User: The target is a NUDIX hydrolase from Hyphomicrobiales: MPKQKKSPSKSKAGKKALRKILRQVASLPLRKSKEGKIEVLLVTSRETRRWIIPKGWPMKGKKQHEAAAIEAEEEAGVIGNTGKKAIGYYFYDKRRASGQVELCRVSVYLLTAVRELDNWPEKNQRDSRWVSTEIAAEMVQEFELAELIRNIGSIQHLSI

The starting design is a 74-residue minibinder: MEQLVKEVGAIKAIAYADFRRAYKLADAYPGHPDVRRLFDAALSTYIEIDEVYYPLWDELDRERRRRGLGPPPQ

The predicted pose of the binder on its target:
């Protein structure tokens, strides 16, 4: 005779699977205007056309600052000196087609001594714009990203 | 509908602030089991509240578009 099925364990009823935070890397390209003001490069996201900084997933076999530099080149057509230590991070809600949200943490790396390329993979997929830090902070939707941008001038030993 | 979305949005904003504080605490005390438990709870709470909030916000946004208005505040 087959054995009767037992009730689920109490440990299963008392705990839920932990939620995960997805992790991305981003590049914050900086330059100085002719007036000496700090400007940042923003790009539009491909699907929602929101103003963001170049960002993407970590890459196997690459350090996080290296992946951020690759995203800046591929998305915005810029290269330069990438800081090896993140200046901070911000969060955004990544919405799935199902309507479910996943929280994403984006580590931000500076890109300085910026040079602009003539051609790059996503040139025709995104708009890009150099703007002052004050304007950029109003253009991005993530308030922690806006705060990072507003506080760029407080970064010690910053070399643009 | 506007008042409901506004009230749930205020609840979401508080949960977000609590999550951010718990995240910073977990970063400052890595491996501390009580801090990790607090962080996990705060993260789950925020996500569940947002899953209530977003459909309400989205419905209000559609209603406002039909009336020629801009999106609701987030």
């Amino acid at each position: 005779m087959p054995k009767q099925k037992k009730s689920p364990s109490k440990s299963k009823a008392g705990k839920k699977a932990l939620r995960k935070i997805l992790r991305q890397v981003a590049s914050l390209p900086l330059r100085k205007s002719k007036e000496g003001k700090i400007e940042v490069l923003l790009v539009t996201s491909r699907e929602t056309r929101r103003w963001i900084i170049p960002k993407g997933w970590p890459m196997k076999g690459k350090k996080q600052h290296e992946a951020a530099a690759i995203e800046a080149e591929e998305e915005a057509g810029v290269i330069g000196n990438t800081g090896k230590k993140a200046i901070g991070y911000y969060f955004y809600d990544k919405r799935r087609a199902s309507g479910q949200v996943e929280l994403c943490r984006v580590s931000v790396y500076l890109l300085t001594a910026v040079r602009e390329l003539d051609n790059w993979p996503e040139k025709n997929q995104r708009d890009s714009r150099w703007v002052s830090t004050e304007i950029a902070a109003e253009m991005v939707q993530e308030f922690e990203l806006a705060e990072l941008i507003r506080n760029i001038g407080s970064i010690q030993h910053l070399s643009i | 509908m506007e008042q409901l979305v506004k009230e749930v949005g205020a609840i979401k904003a508080i949960a977000y602030a609590d999550f951010r504080r718990a995240y910073k605490l977990a970063d400052a005390y890595p491996g501390h089991p009580d801090v990790r438990r607090l962080f996990d709870a705060a993260l789950s709470t925020y996500i569940e509240i947002d899953e209530v909030y977003y459909p309400l916000w989205d419905e209000l946004d559609r209603e406002r578009r039909r009336r020629g208005l801009g999106p609701p505040p987030q």

Where do they meet?

Advisor: Two binder helices lie across a site made mostly of strands. Helix 1 faces the target's Ile21, Tyr89, Phe91 and Glu144, while helix 2 runs past its Arg19, Asp93, Arg95 and Val101. All structures and binding changes here are computed, with no measurement to confirm them.

User: Binder Asp27, on helix 1, has no steady contact with the target. In the model, does D27E tighten or loosen the complex?

Advisor: It loosens the modelled complex, so the starting design remains the current lead. The mutant cannot be placed reliably, and the contacts do not explain why one extra methylene hurts.

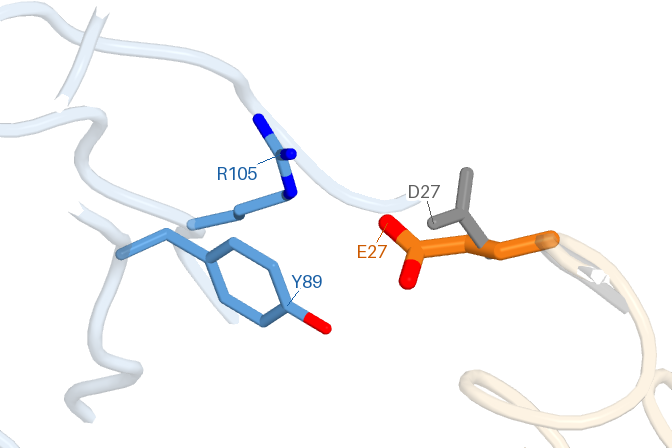
D27E overlaid on the earlier pose, with the old side chain gray, the new one orange, and target Tyr89 and Arg105 blue. Each close-up shows one of several predicted models, with close polar atoms joined by dashes; the text goes by what most predictions agree on, which may be fewer bonds.

User: On helix 2, Glu48 only grazes target Arg19. Would E48D be an upgrade for binding?

Advisor: Yes, a predicted upgrade, and it becomes the current lead. Asp48 forms a salt bridge with Arg19, and binder Leu43 and Tyr46 gain packing against target Leu103. The shorter acid may let the helix settle more snugly.

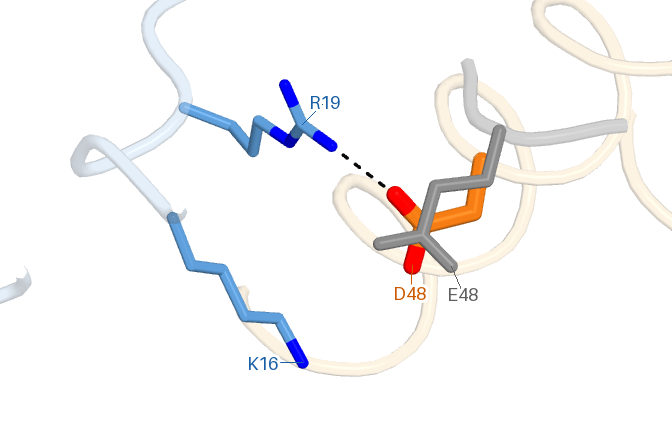
E48D with target Lys16 and Arg19.

User: Its neighbour Ile47 rests against target Arg19 and Val101. Does I47E impair binding?

Advisor: Yes, predicted binding is severely impaired, and the substitution is dropped. No dependable pose emerges. An acid near arginine might look attractive, but this position probably needs a nonpolar group against the valine and the arginine's carbon chain.

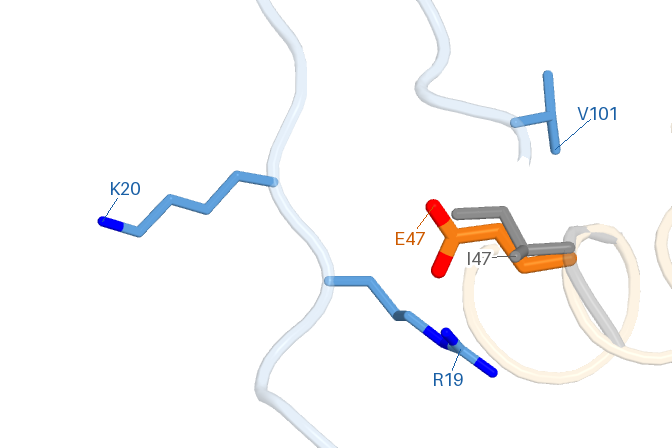
I47E overlaid on the earlier pose, with target Arg19, Lys20 and Val101.

User: I47T/E51D changes that same isoleucine along with binder Glu51, which pairs with target Arg19. Is the complex tighter or looser?

Advisor: Much looser in the prediction, with no clear docking arrangement, so the current lead stands. Threonine offers less nonpolar surface and aspartate has less reach, and either could be responsible.

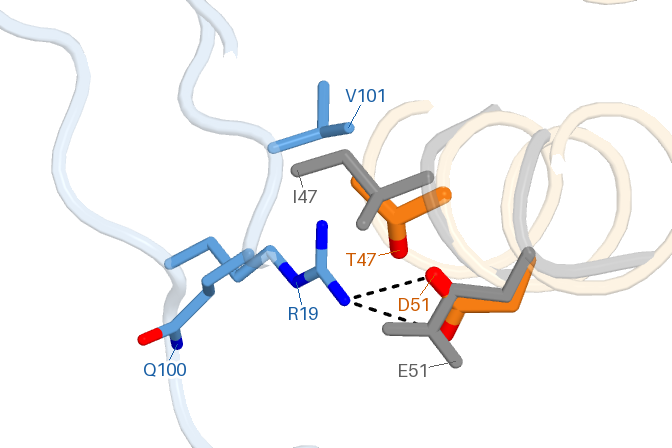
I47T/E51D with target Arg19, Gln100 and Val101.

User: On helix 2, Tyr46 hydrogen-bonds to target Asp93 and touches Leu103, while Tyr54 leans on target Arg95. Suppose someone swaps in Y46Q/Y54I. Is that an upgrade?

Advisor: No, more of a wash in the model, and it is not kept. Gln46 only brushes those partners, while Ile54 still meets Arg95. Binder Glu51 gains a hydrogen bond to the backbone of target Val101, which may offset the losses.

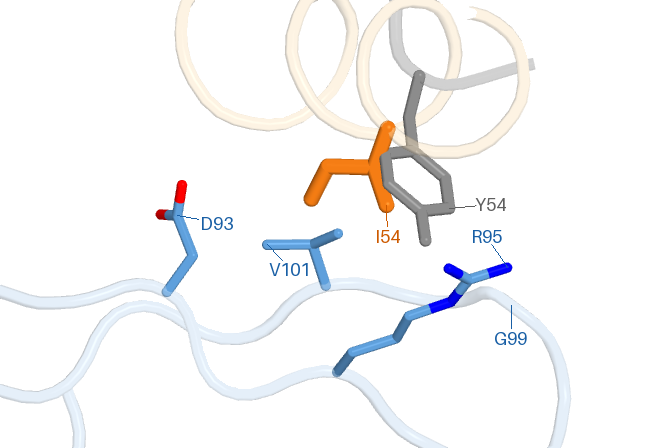
Y54I with target Asp93, Arg95, Gly99 and Val101.

User: Tyr16, on helix 1, lies against target Phe91 and hydrogen-bonds to Glu144. Binder Ile47 covers target Arg19 and Val101. Does Y16L/I47L impair binding?

Advisor: Yes, computed binding is impaired, so both original residues stay. Leu16 has no lasting contact, and Leu47 keeps Arg19 but loses Val101. Losing the aromatic ring and its hydroxyl is a plausible cost, though the altered branching at 47 may also matter.

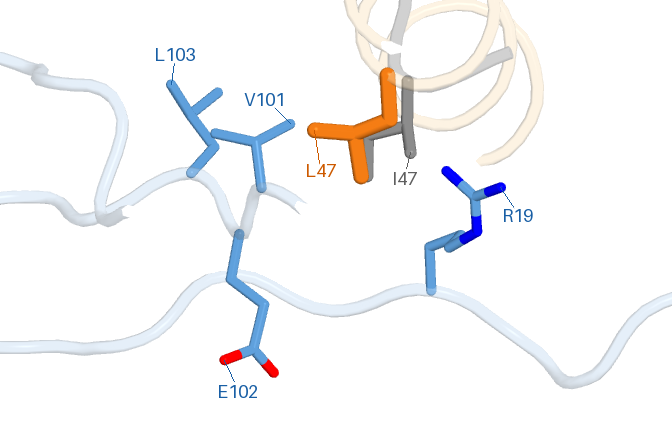
I47L with target Arg19, Val101, Glu102 and Leu103.

User: Lys24 on helix 1 has no steady partner, and Phe39 on helix 2 touches target Ile21. Does K24N/F39L tighten or loosen the complex?

Advisor: It tightens the modelled complex greatly, and both substitutions join the current lead. Asn24 just reaches target Tyr89 and Leu39 makes no steady contact, which explains little. Farther along, binder Glu51 gains a hydrogen bond to the target's Val101 backbone, and binder Tyr54 gains one to Asp93. Helix 2 may be seating better, but neither substitution can be credited alone.

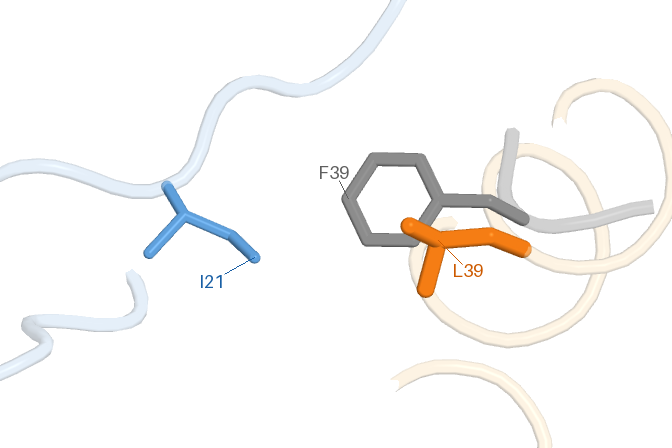
F39L with target Ile21.

User: Phe19, on helix 1, nestles among target Ile21, Phe91 and Leu103. Binder Asp48 now pairs with target Lys16 and Arg19. Would F19Y/D48P be an upgrade?

Advisor: No, a large predicted downgrade, with no trustworthy pose, and it is discarded. Tyrosine may bury a hydroxyl in a greasy patch, while proline removes the charge and could distort helix 2. The two effects cannot be separated.

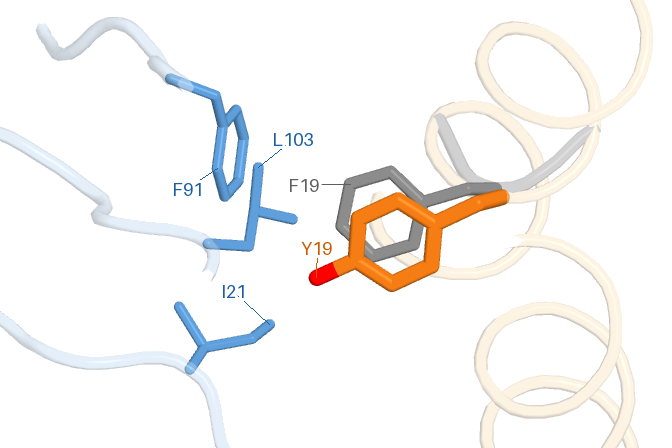
F19Y overlaid on the earlier pose, with target Ile21, Phe91 and Leu103.

User: Arg20, on helix 1, lies along target Phe91 and forms a salt bridge with Glu144. Does R20V impair binding?

Advisor: Yes, heavily in the prediction, so arginine stays. Val20 scarcely reaches Glu144, and binder Tyr16 also loses its packing with Phe91. A short, branched residue seems to give up both the charge pairing and the coverage of that ring.

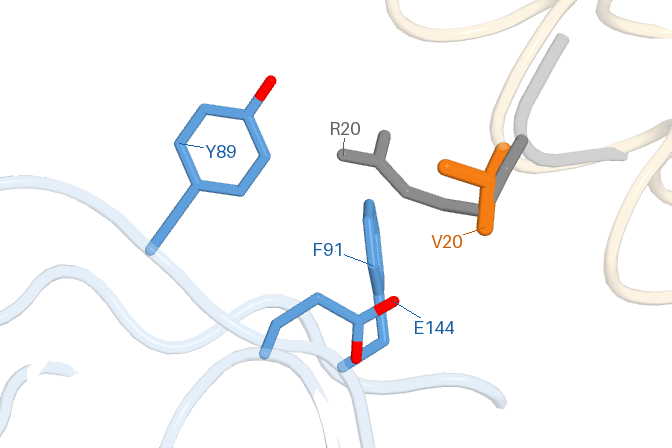
R20V with target Tyr89, Phe91 and Glu144.

User: Binder Asp27 still lacks a partner. Asp50, on helix 2, touches target Val101 and sits close to target Asp93. Does D27E/D50A tighten or loosen the complex?

Advisor: It tightens the computed complex, and this mutant becomes the current lead. Glu27 hydrogen-bonds to target Tyr89, and Ala50 keeps the Val101 contact without putting one acid beside another. Relief of that repulsion is the likelier cause, since D27E alone fares worse, although that comparison uses an earlier design.

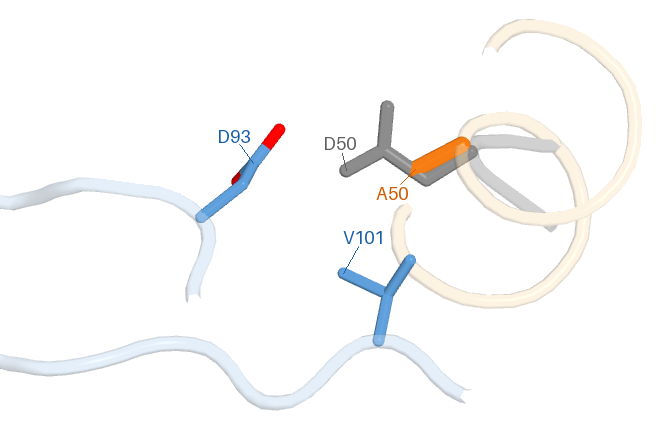
D50A with target Asp93 and Val101.

User: Tyr53, on helix 2, makes no consistent target contact. Is Y53F an upgrade?

Advisor: No, predicted binding is about the same, and tyrosine stays. Phe53 finds no partner either, so the hydroxyl appears to matter little here.

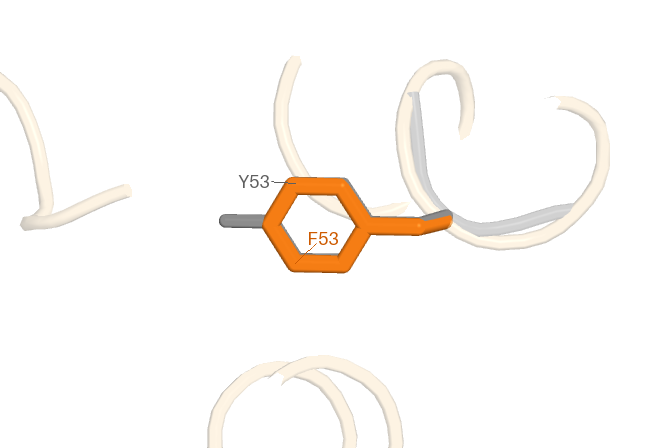
Y53F, with no target residue near enough to draw.

User: Binder Glu27 has its hydrogen bond to target Tyr89. Does E27W impair binding?

Advisor: No, modelled binding is left intact, though the current lead keeps glutamate. Trp27 instead lies against Met1 and Pro2 at the start of the target chain. That packing may make up for the lost bond, or neither contact may count for much.

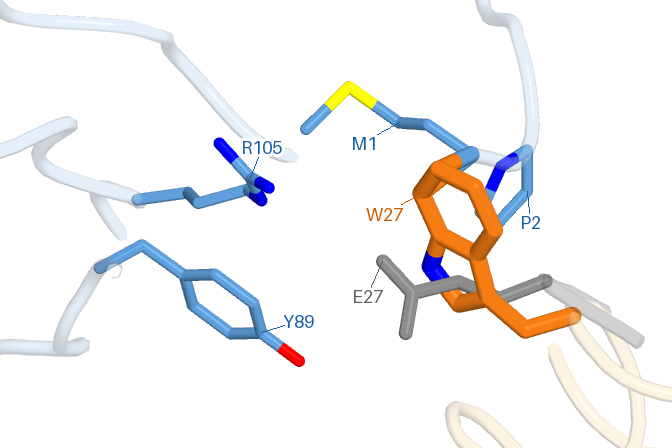
E27W with target Met1, Pro2, Tyr89 and Arg105.

User: Binder Tyr16 engages target Phe91 and Glu144. Tyr23, on the same helix, touches target Ile21, Tyr89 and Phe91 and hydrogen-bonds to Arg105. Does Y16R/Y23M tighten or loosen the complex?

Advisor: It loosens the predicted complex and is set aside. Arg16 pairs with Glu144, meets Phe91 and hydrogen-bonds to its backbone, but Met23 retains only Phe91. Binder Arg20 also slips off that ring. The new salt bridge apparently cannot replace broad aromatic packing, though neither substitution is tested alone.

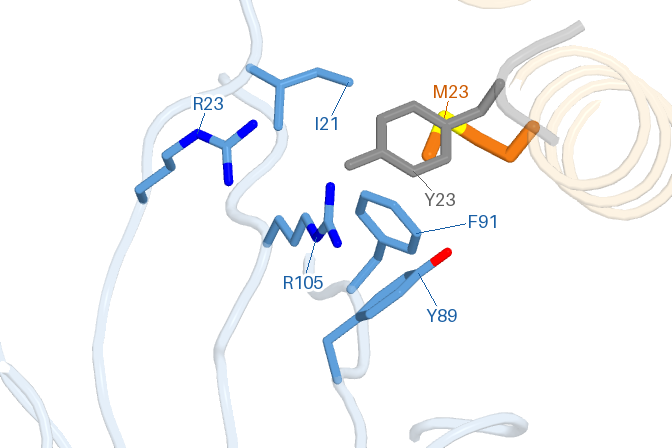
Y23M with target Ile21, Arg23, Tyr89, Phe91 and Arg105.

User: Binder Arg20 now spans target Tyr89, Phe91 and Glu144. Leu43, on helix 2, contacts target Arg19, Lys20, Ile21 and Leu103. Would R20I/L43M be an upgrade?

Advisor: No, the model calls it a wash, and the current lead holds. Ile20 keeps Phe91, and Met43 keeps all of leucine's partners except Lys20. The salt bridge to Glu144 is therefore dispensable in this mutant. Isoleucine may cover Phe91 where valine falls short, or Met43 may compensate.

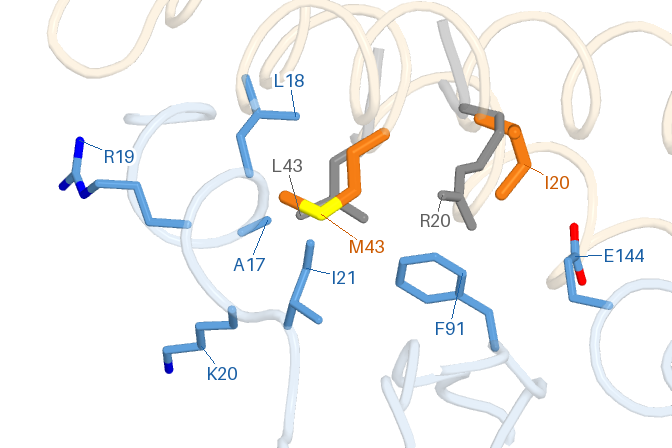
R20I/L43M with target residues including Arg19, Lys20, Ile21, Phe91 and Glu144.

User: On helix 2, Asp48 and Asp58 form salt bridges with target Arg19 and Arg95, respectively. Does D48Q/D58Q impair binding?

Advisor: No, predicted binding holds steady, and the aspartates are retained. Each glutamine only skims its arginine, so these bridges seem to add little, perhaps because water competes for them. That also suggests the earlier gain from E48D involves more than charge pairing.

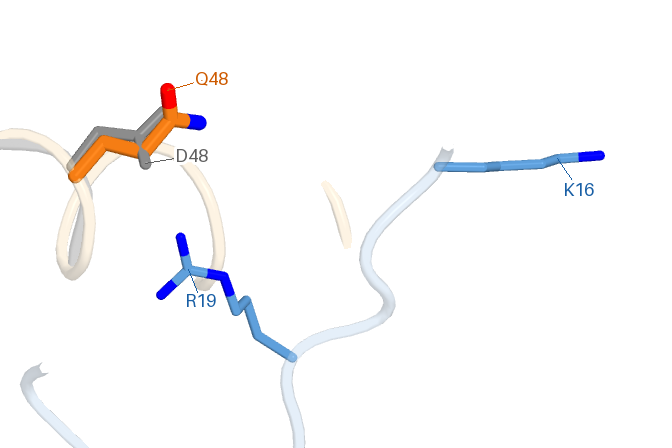
D48Q with target Lys16 and Arg19.

User: What about D58Q alone, changing just the acid paired with target Arg95? Tighter or looser?

Advisor: Neither; the modelled complex is about as tight, and the substitution is not adopted. Gln58 again makes only glancing contact with Arg95, supporting the idea that this bridge is optional.

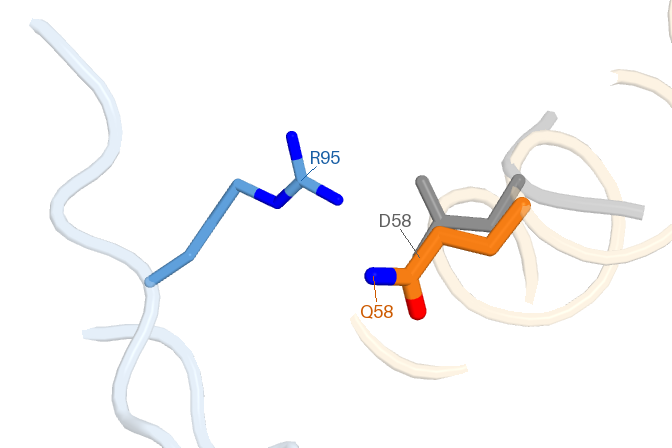
D58Q with target Arg95.

User: Also on helix 2, Arg36 has no steady partner, while Tyr46 touches and hydrogen-bonds to target Asp93. Suppose someone swaps in R36Q/Y46H. Is that an upgrade?

Advisor: No, the prediction is roughly level, so the current lead is unchanged. Gln36 stays out of contact, and His46 preserves the hydrogen bond to Asp93. A smaller polar ring seems adequate there.

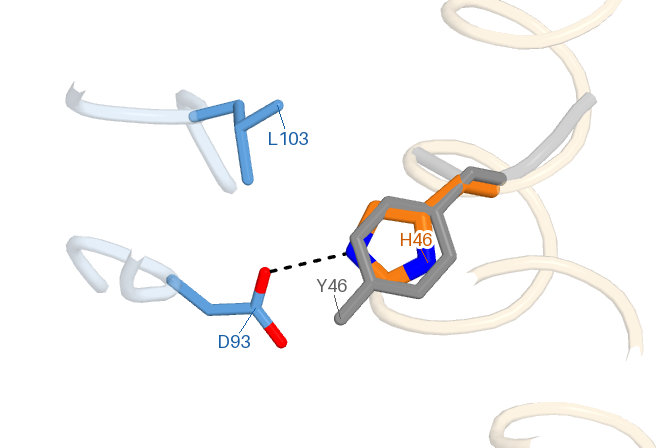
Y46H with target Asp93 and Leu103.

User: Gln3 and Asp18, on helix 1, both lack regular target contacts. Does Q3E/D18T impair binding?

Advisor: No, computed binding is left intact, and neither is carried forward. Glu3 and Thr18 also stay clear of the target, which probably explains the tolerance.

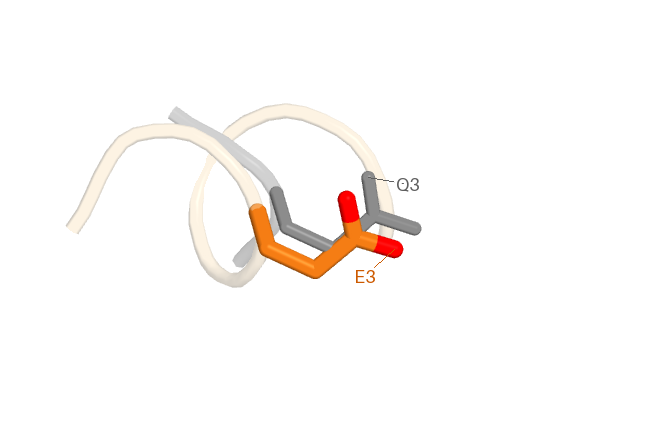
Q3E, with no target residue near enough to draw.

User: Which design comes out best overall?

Advisor: The one carrying K24N/D27E/F39L/E48D/D50A, which is predicted to bind far better than the start and has a confidently modelled interface.

Its sequence is: MEQLVKEVGAIKAIAYADFRRAYNLAEAYPGHPDVRRLLDAALSTYIDIAEVYYPLWDELDRERRRRGLGPPPQ

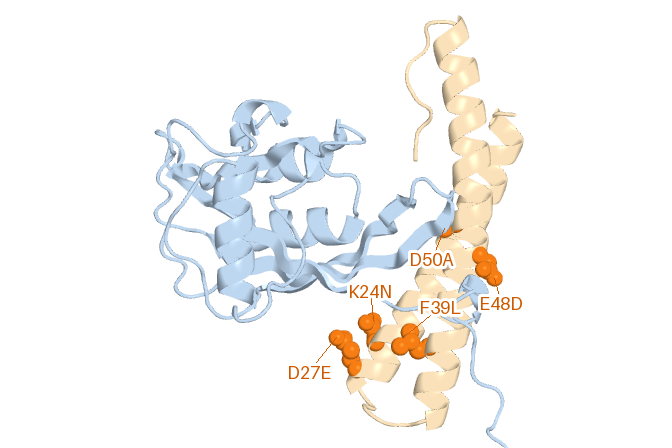
The whole final complex, with the target pale blue, the binder pale orange, and side chains that differ from the start as orange spheres.

User: What does this target want from a binder?

Advisor: On helix 1, the predictions favor aromatic residues at 16, 19 and 23, spread over the patch around target Ile21 and Phe91, with tyrosine hydroxyls reaching target Glu144 and Arg105. Binder position 20 appears to need enough length to cover Phe91. Arginine serves, as does isoleucine alongside Met43, while valine does not.

On helix 2, they favor nonpolar side chains at 43 and 47, particularly Ile47 between target Arg19 and Val101, and a small neutral residue at 50 near target Asp93. Binder Glu51 links target Arg19 with the Val101 backbone, and aspartate is preferred to glutamate at 48. Asn24 and Leu39 are favored as a pair, while binder positions 46, 53, 54 and 58 tolerate the substitutions tried.

The predictions argue against a charge at 47, and probably against an acid at 50. Paired substitutions also suggest caution about removing the rings at 16 and 23, adding a hydroxyl at 19, shortening Glu51 or putting proline within helix 2.